Side-chain edits in a minibinder against a PadR family regulator

The target was a PadR family transcriptional regulator from Bacillales: MKMKDNWTFQLKKGSFELAILFLLHSEPMYGYEITKRLKETEELSISGGAIYPILNRMYKKGFINFYWGESDKGPPKKYYYINELGLKTLRSRMDTYQKVYKALSSLGGDKIDS

The starting design was a minibinder of 75 residues: GEENLTEEEAEEREKRDNAKEFNMLRRIAKAQIKKSGLKITKASLVKFGNELKKAGYFDTDAEVDGFADMVLKLQ

The predicted pose of the binder on its target:
């Protein structure tokens, strides 16, 4: 129960763009769906309205786009999807993340305590 | 604040915001088409949607077609 330290918070906050790119790699989603999917993992959980500034920033960076799709009930939905630049960014950032993790693991060995 | 919205409240906020954006585009599309002396049809909506694509709002022809279909469906 040490989720209050600033390092853990910054790591989680810095991972949302990568997490969203992963989700949108599998299928287009609207913001509510993305929020629900992130909440399935405690480490990536996000509060209800916080996704929209992140999506807007990713759209402005050119990583994602959207289309207007049908809704079961109510008005048309914005369905976000990953574009070619977004996919390149996903691959590059995941590669970097994996390399940093492996480098850190090599410094300390495999186990700290269990 | 918005950070404490329930899943239902967050979904409702998204629905409202999307409706505002889509309805604004729909009204602008219809006004511009009528100003050009055209009827509201799939063809005239695609023509308007292509201007949005040129402006960078849509990326693909499929997105333009989907917009046009949605406007016609909601008539």
């Amino acid at each position: 129960m040490k989720m209050k330290d600033n390092w853990t918070f910054q790591l989680k906050k810095g991972s949302f763009e990568l997490a969203i790119l992963f989700l949108l790699h599998s299928e287009p989603m609207y913001g509510y769906e993305i929020t629900k999917r992130l909440k399935e993992t405690e480490e990536l959980s996000i509060s209800g309205g916080a996704i929209y500034p992140i999506l807007n920033r990713m759209y402005k960076k050119g990583f994602i786009n959207f289309y207007w799709g049908e809704s079961d009930k109510g008005p048309p939905k914005k369905y976000y999807y990953i574009n070619e630049l977004g996919l390149k960014t996903l691959r590059s950032r995941m590669d970097t993340y994996q390399k940093v993790y492996k480098a850190l693991s090599s410094l300390g060995g495999d186990k700290i305590d269990s | 604040g918005e950070e404490n919205l329930t899943e239902e409240e967050a979904e409702e906020r998204e629905k409202r915001d999307n409706a505002k954006e889509f309805n604004m585009l729909r009204r602008i599309a219809k006004a511009q088409i009528k100003k050009s002396g055209l009827k509201i049809t799939k063809a005239s909506l695609v023509k308007f949607g292509n201007e949005l694509k040129k402006a960078g709002y849509f990326d693909t022809d499929a997105e333009v077609d989907g917009f046009a279909d949605m406007v016609l469906k909601l008539q």

The binder's first helix ran from target Y30, Y32 and Y52 to target W68 and the loop bearing target P75 and P76. A binder loop and the third helix lay along target N65 to E70, mostly a strand. All structures and changes in binding described here were computed, not measured. Below, residues belong to the binder unless assigned to the target.

The first mutant, A10T+N18Y, changed an alanine resting on target G48 and an asparagine against target W68 and K78. Predicted affinity fell sharply from the start. No reliable pose emerged, leaving crowding by the larger side chains as a conjecture.

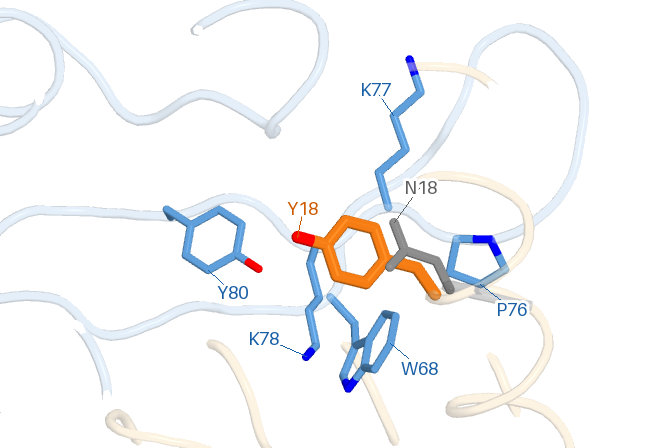
N18Y overlaid on the starting pose near target W68 and K78, with the old side chain gray, the new one orange and target residues blue. Here and below, any dashes link polar atoms that lie close in one sampled model; a bond that most other predictions lack is treated as absent in the text.

In E14D+L25F, the original glutamate hydrogen-bonded to target Y52 and the backbone of target G31 and Y32, while the leucine grazed target W68. The pair was computed to be highly unfavorable. The binder could not be placed with confidence, so contacts offered no explanation.

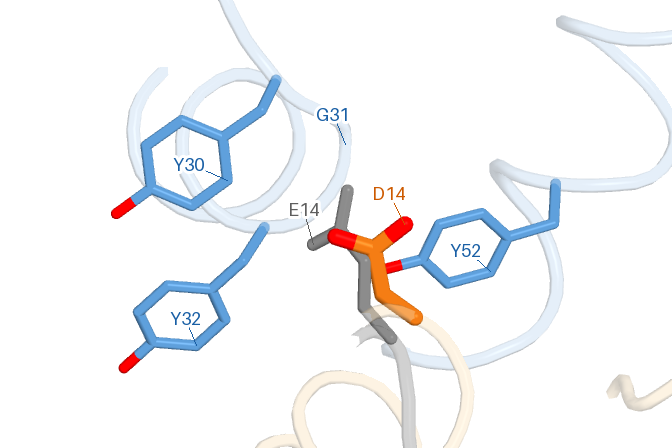
E14D beside target Y30, G31, Y32 and Y52.

A10S+N18H+F22L revisited positions 10 and 18 and replaced a ring lying against target W68 and P76. This mutant was predicted to bind far worse. Its placement was uncertain, although lost aromatic packing may have contributed.

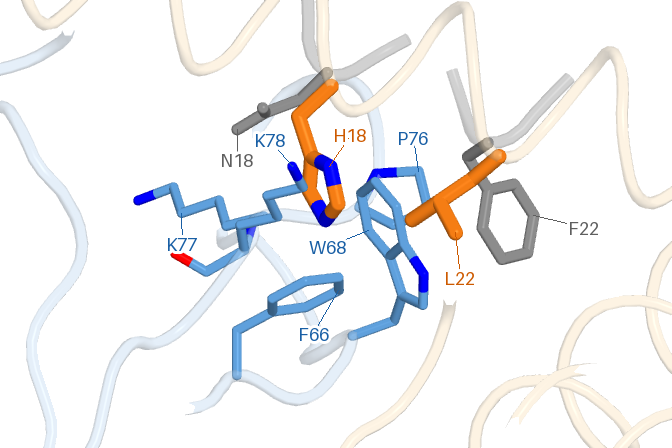
N18H and F22L overlaid on the starting pose near target W68, P76 and K78.

K15L+T60I+G66N altered a lysine touching target P75 and two residues without lasting target contacts. Predicted affinity rose, making this the current lead. L15 met target K77, I60 brushed target Y81, and N66 lay against target Y67 while hydrogen-bonding to the backbone of target W68. Amides suit exposed strand edges, so that bond plausibly helped, though no edit was isolated.

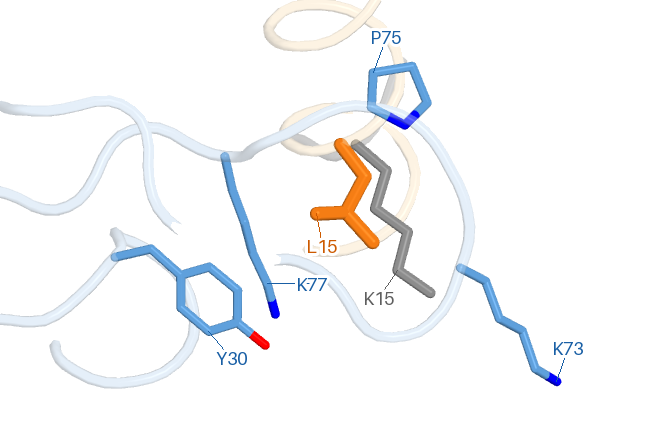
K15L near target P75 and K77.

Next came E11H+D59T. E11 had touched target Y30 and Y32, hydrogen-bonding to the former, and D59 had rested on target N65. The modelled interaction got stronger, and both edits were carried forward. H11 kept the same contacts, whereas T59 formed hydrogen bonds to target Y59 and N65, and E63 gained one to target Y59. This polar network was a likely source of the gain.

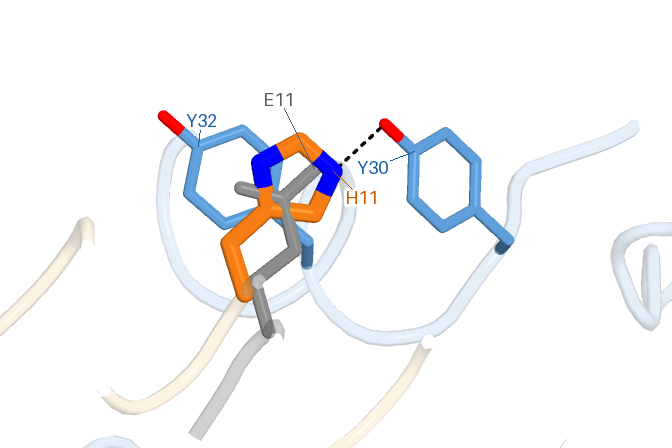
E11H beside target Y30 and Y32.

A19T+N66L+K73R changed an alanine on target P75, the strand-bonded asparagine, and a lysine salt-bridged to target E70. Predicted affinity dropped far below that of the current lead. The binder shifted: L66 lay along target W68 to E70 without the backbone bond, T19 scarcely reached target P75, and R73 had no steady partner. Leucine's side chain cannot hydrogen-bond, which may have loosened the alignment with the strand.

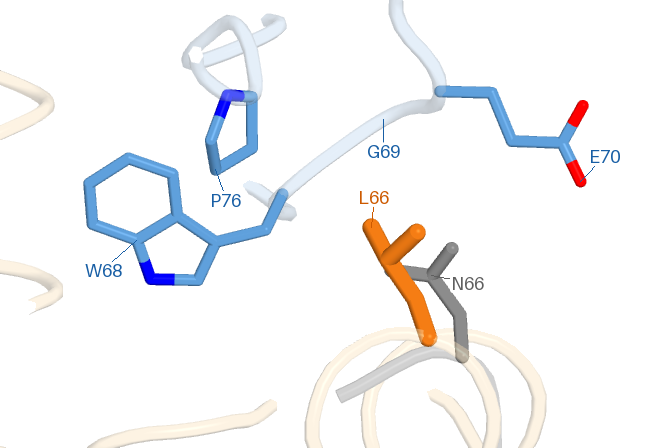
N66L near target W68, G69 and E70, with the old binder overlaid on the new pose.

E14A+K73E replaced the glutamate bonded to target G31, Y32 and Y52 and the lysine paired with target E70. Predicted binding was essentially unchanged, and the current lead stayed. A14 touched only target Y32, and E73 faced the like charge of target E70. Apparently neither original interaction was essential, perhaps because polar contacts often barely repay the cost of shedding water.

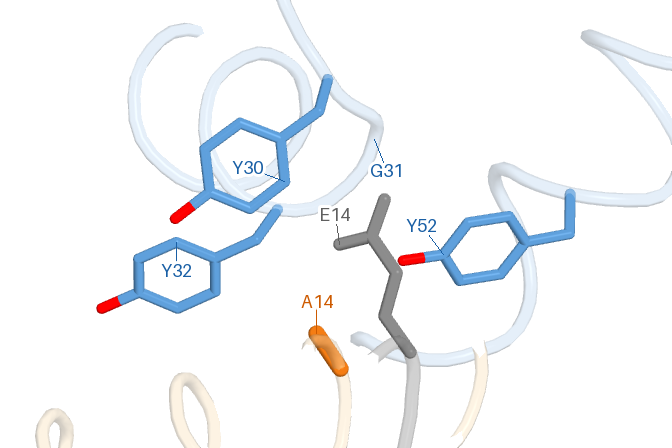
E14A beside target Y30, G31, Y32 and Y52.

In R13M+Y57N+E63S, the arginine had no steady contact, Y57 touched target Y59 and F66, and E63 hydrogen-bonded to target Y59, N65 and the backbone of target F66. The combination was computed to be unfavorable. M13 and N57 did not engage, and S63 only grazed target Y81, suggesting that the shorter side chains at 57 and 63 could not sustain the network.

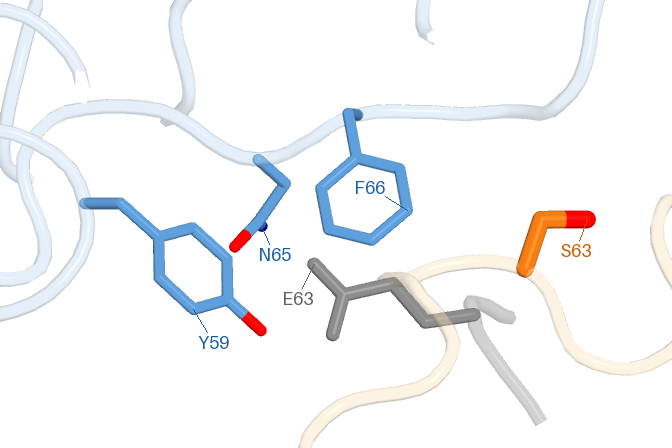
E63S near target Y59, N65 and F66.

N66Y+M70K exchanged the asparagine bonded to target W68 and a methionine spanning target W68, G69, E70 and P76. The modelled interaction became much weaker. In a shifted pose, Y66 bonded to the target backbone at G69, and K70 to that of target D72 and G74. These bonds seemingly could not compensate for the methionine's lost packing and the altered alignment.

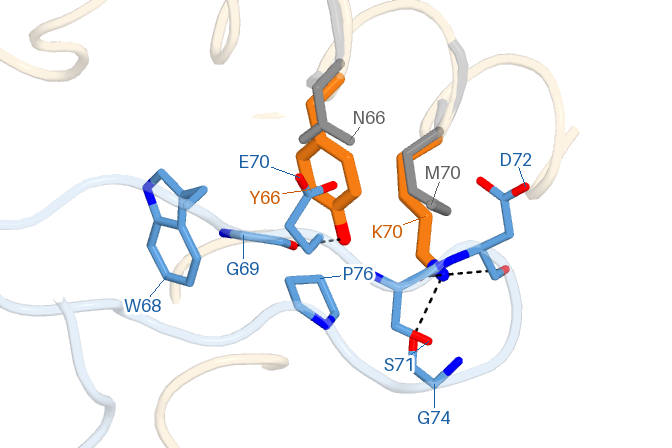
N66Y and M70K near target W68, G69, D72 and G74, with the old binder overlaid on the new pose.

E14R+E21D+F58V altered the glutamate near target Y32, another that touched target W68 and salt-bridged to target K78, and a phenylalanine on target F66. Predicted affinity fell steeply. With no dependable pose the cause stayed open, although a bulky cation might fit poorly where E14 had accepted backbone hydrogen bonds.

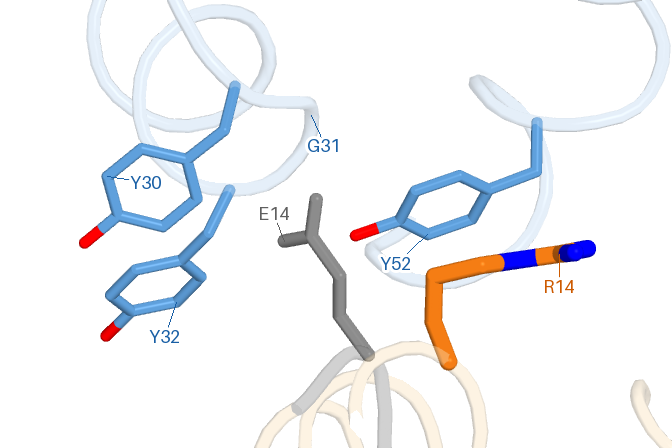
E14R beside target Y30, G31, Y32 and Y52.

H11D+E63S replaced the histidine on target Y30 and Y32 and the glutamate linking target Y59, N65 and F66. The mutant was predicted to bind much worse. D11 retained only target Y32, S63 kept only the backbone bond to target F66, and T59 lost a bond to target Y59. Serine again seemed too short, though the aspartate may have added to the cost.

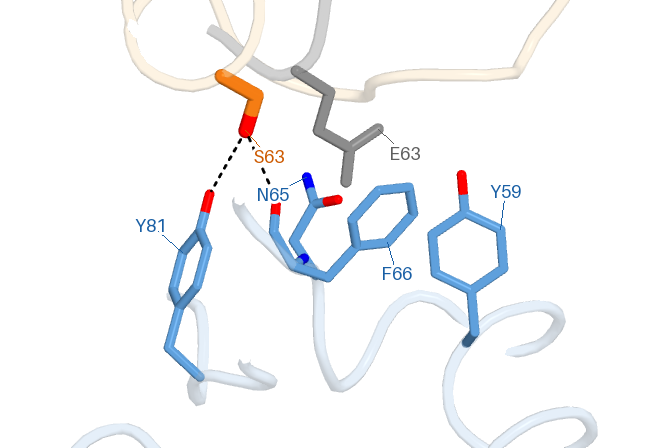
E63S near target Y59, N65, F66 and Y81.

E21I+M70F changed the salt-bridge partner of target K78 and the methionine between target W68 and P76. The modelled interaction weakened. F70 kept the methionine's partners, but I21 left the interface and Y57 lost its contacts. The missing salt bridge was one plausible cause, and displacement by the rigid ring another.

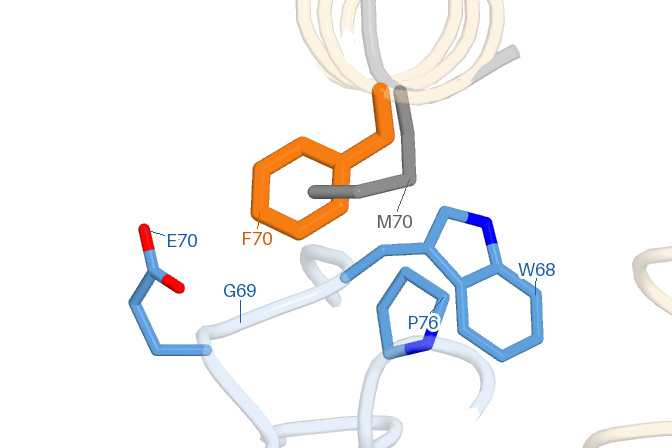
M70F beside target W68, G69, E70 and P76.

In R26S+T59Q, the arginine lacked a steady partner and the threonine bonded to target Y59 and N65. The edits were computed to be favorable, and this mutant became the current lead. S26 stayed out of contact, while Q59 gave up the bond to target N65 and reached the backbone of target Y59. The longer amide may have offered better geometry, although an indirect effect of R26S was not excluded.

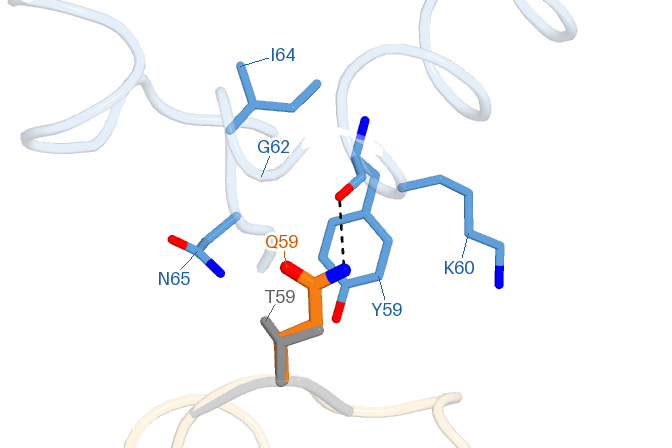
T59Q near target Y59, K60 and N65.

H11E+Y57H+I60T changed residues touching target Y30 and Y32, target Y59 and F66, and target N65, respectively. Predicted affinity held level, and the edits were not kept. E11 preserved the histidine's contacts, H57 and T60 only skimmed their partners, and F67 met target W68. All three positions appeared fairly tolerant.

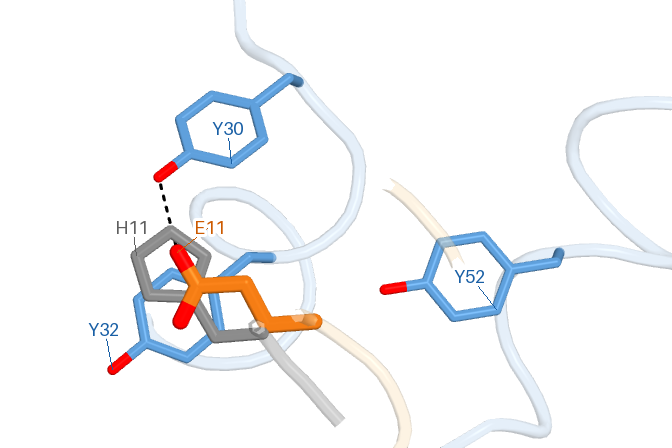
H11E beside target Y30, Y32 and Y52.

Y57M+K73Y replaced the tyrosine on target Y59 and F66 and the lysine paired with target E70. Modelled binding was about the same, leaving the current lead in place. M57 made only glancing contact, and Y73 hydrogen-bonded to target E70, again suggesting that this salt bridge was dispensable.

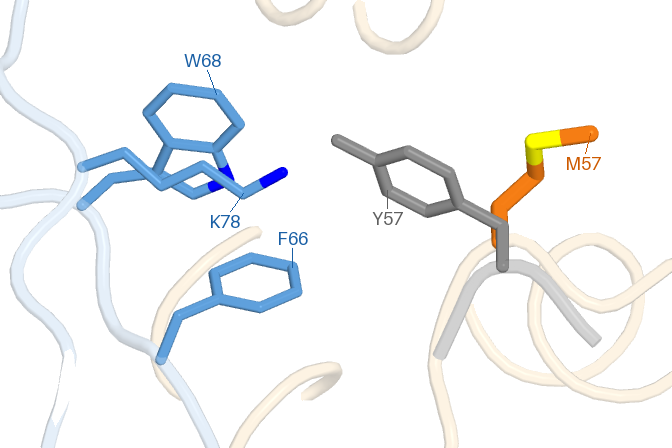
Y57M near target F66, W68 and K78.

H11E+I60T restored two starting residues where histidine had met target Y30 and Y32 and isoleucine had met target N65. The pair was computed to be neutral and was not retained. E11 kept those contacts, while T60 loosened and Y57 disengaged. By inference, the earlier gains owed more to the edits accompanying E11H and T60I.

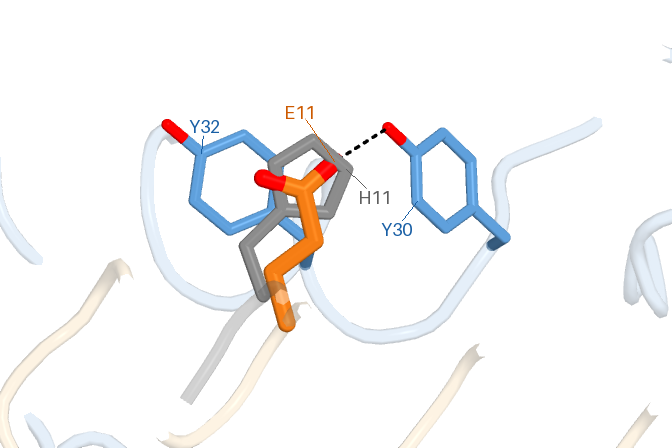
H11E beside target Y30 and Y32.

E7Q+F22R changed a glutamate salt-bridged to target K39 and the ring on target W68 and P76. Predicted affinity fell greatly. Q7 touched target Y32 and K39 without the salt bridge. R22 kept the ring's neighbors and bonded to the backbone of target P76, but A19 and M70 lost packing nearby. A charge probably suited this nonpolar patch poorly, although E7Q could also have contributed.

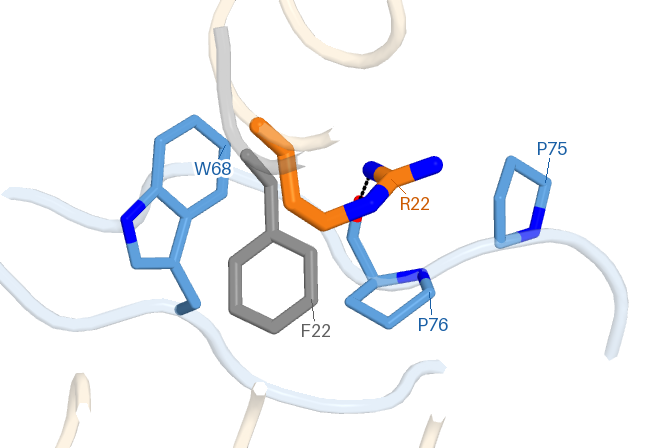
F22R beside target W68, P75 and P76.

The best design carried E11H+K15L+R26S+D59Q+T60I+G66N, had a confidently modelled interface, and was predicted to bind far better than the start: GEENLTEEEAHERELRDNAKEFNMLSRIAKAQIKKSGLKITKASLVKFGNELKKAGYFQIDAEVDNFADMVLKLQ

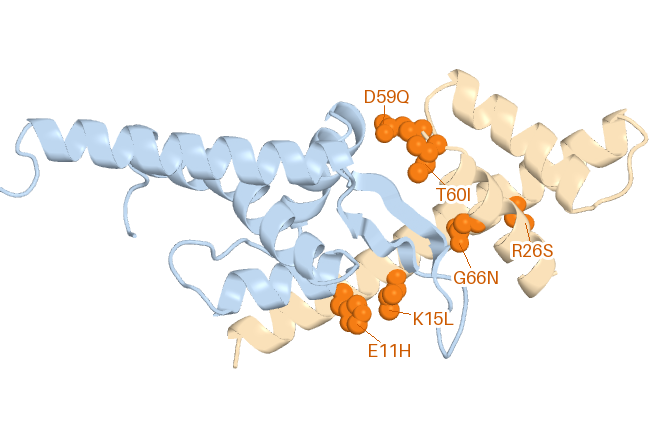
The final complex, with the target pale blue, the binder pale orange and side chains differing from the start as orange spheres.

Because edits always came in groups, preferences at single positions remained inferences. The predictions favored nonpolar packing around target W68 and P76, from an aromatic F22 and a flexible M70. Along the target strand and at target Y59, they favored hydrogen-bonding side chains of suitable reach: asparagine at 66, glutamate at 63, and glutamine or threonine at 59. They also supported keeping A10, N18 and the glutamates at 7 and 21, opposite target K39 and K78. Positions 11, 57, 60 and 73 allowed some variation, and position 14 accepted alanine. Predicted binding suffered in mutants that put a charge at 22 or 70, bulk at 18 or 66, serine at 63, aspartate at 11, or aspartate or arginine at 14.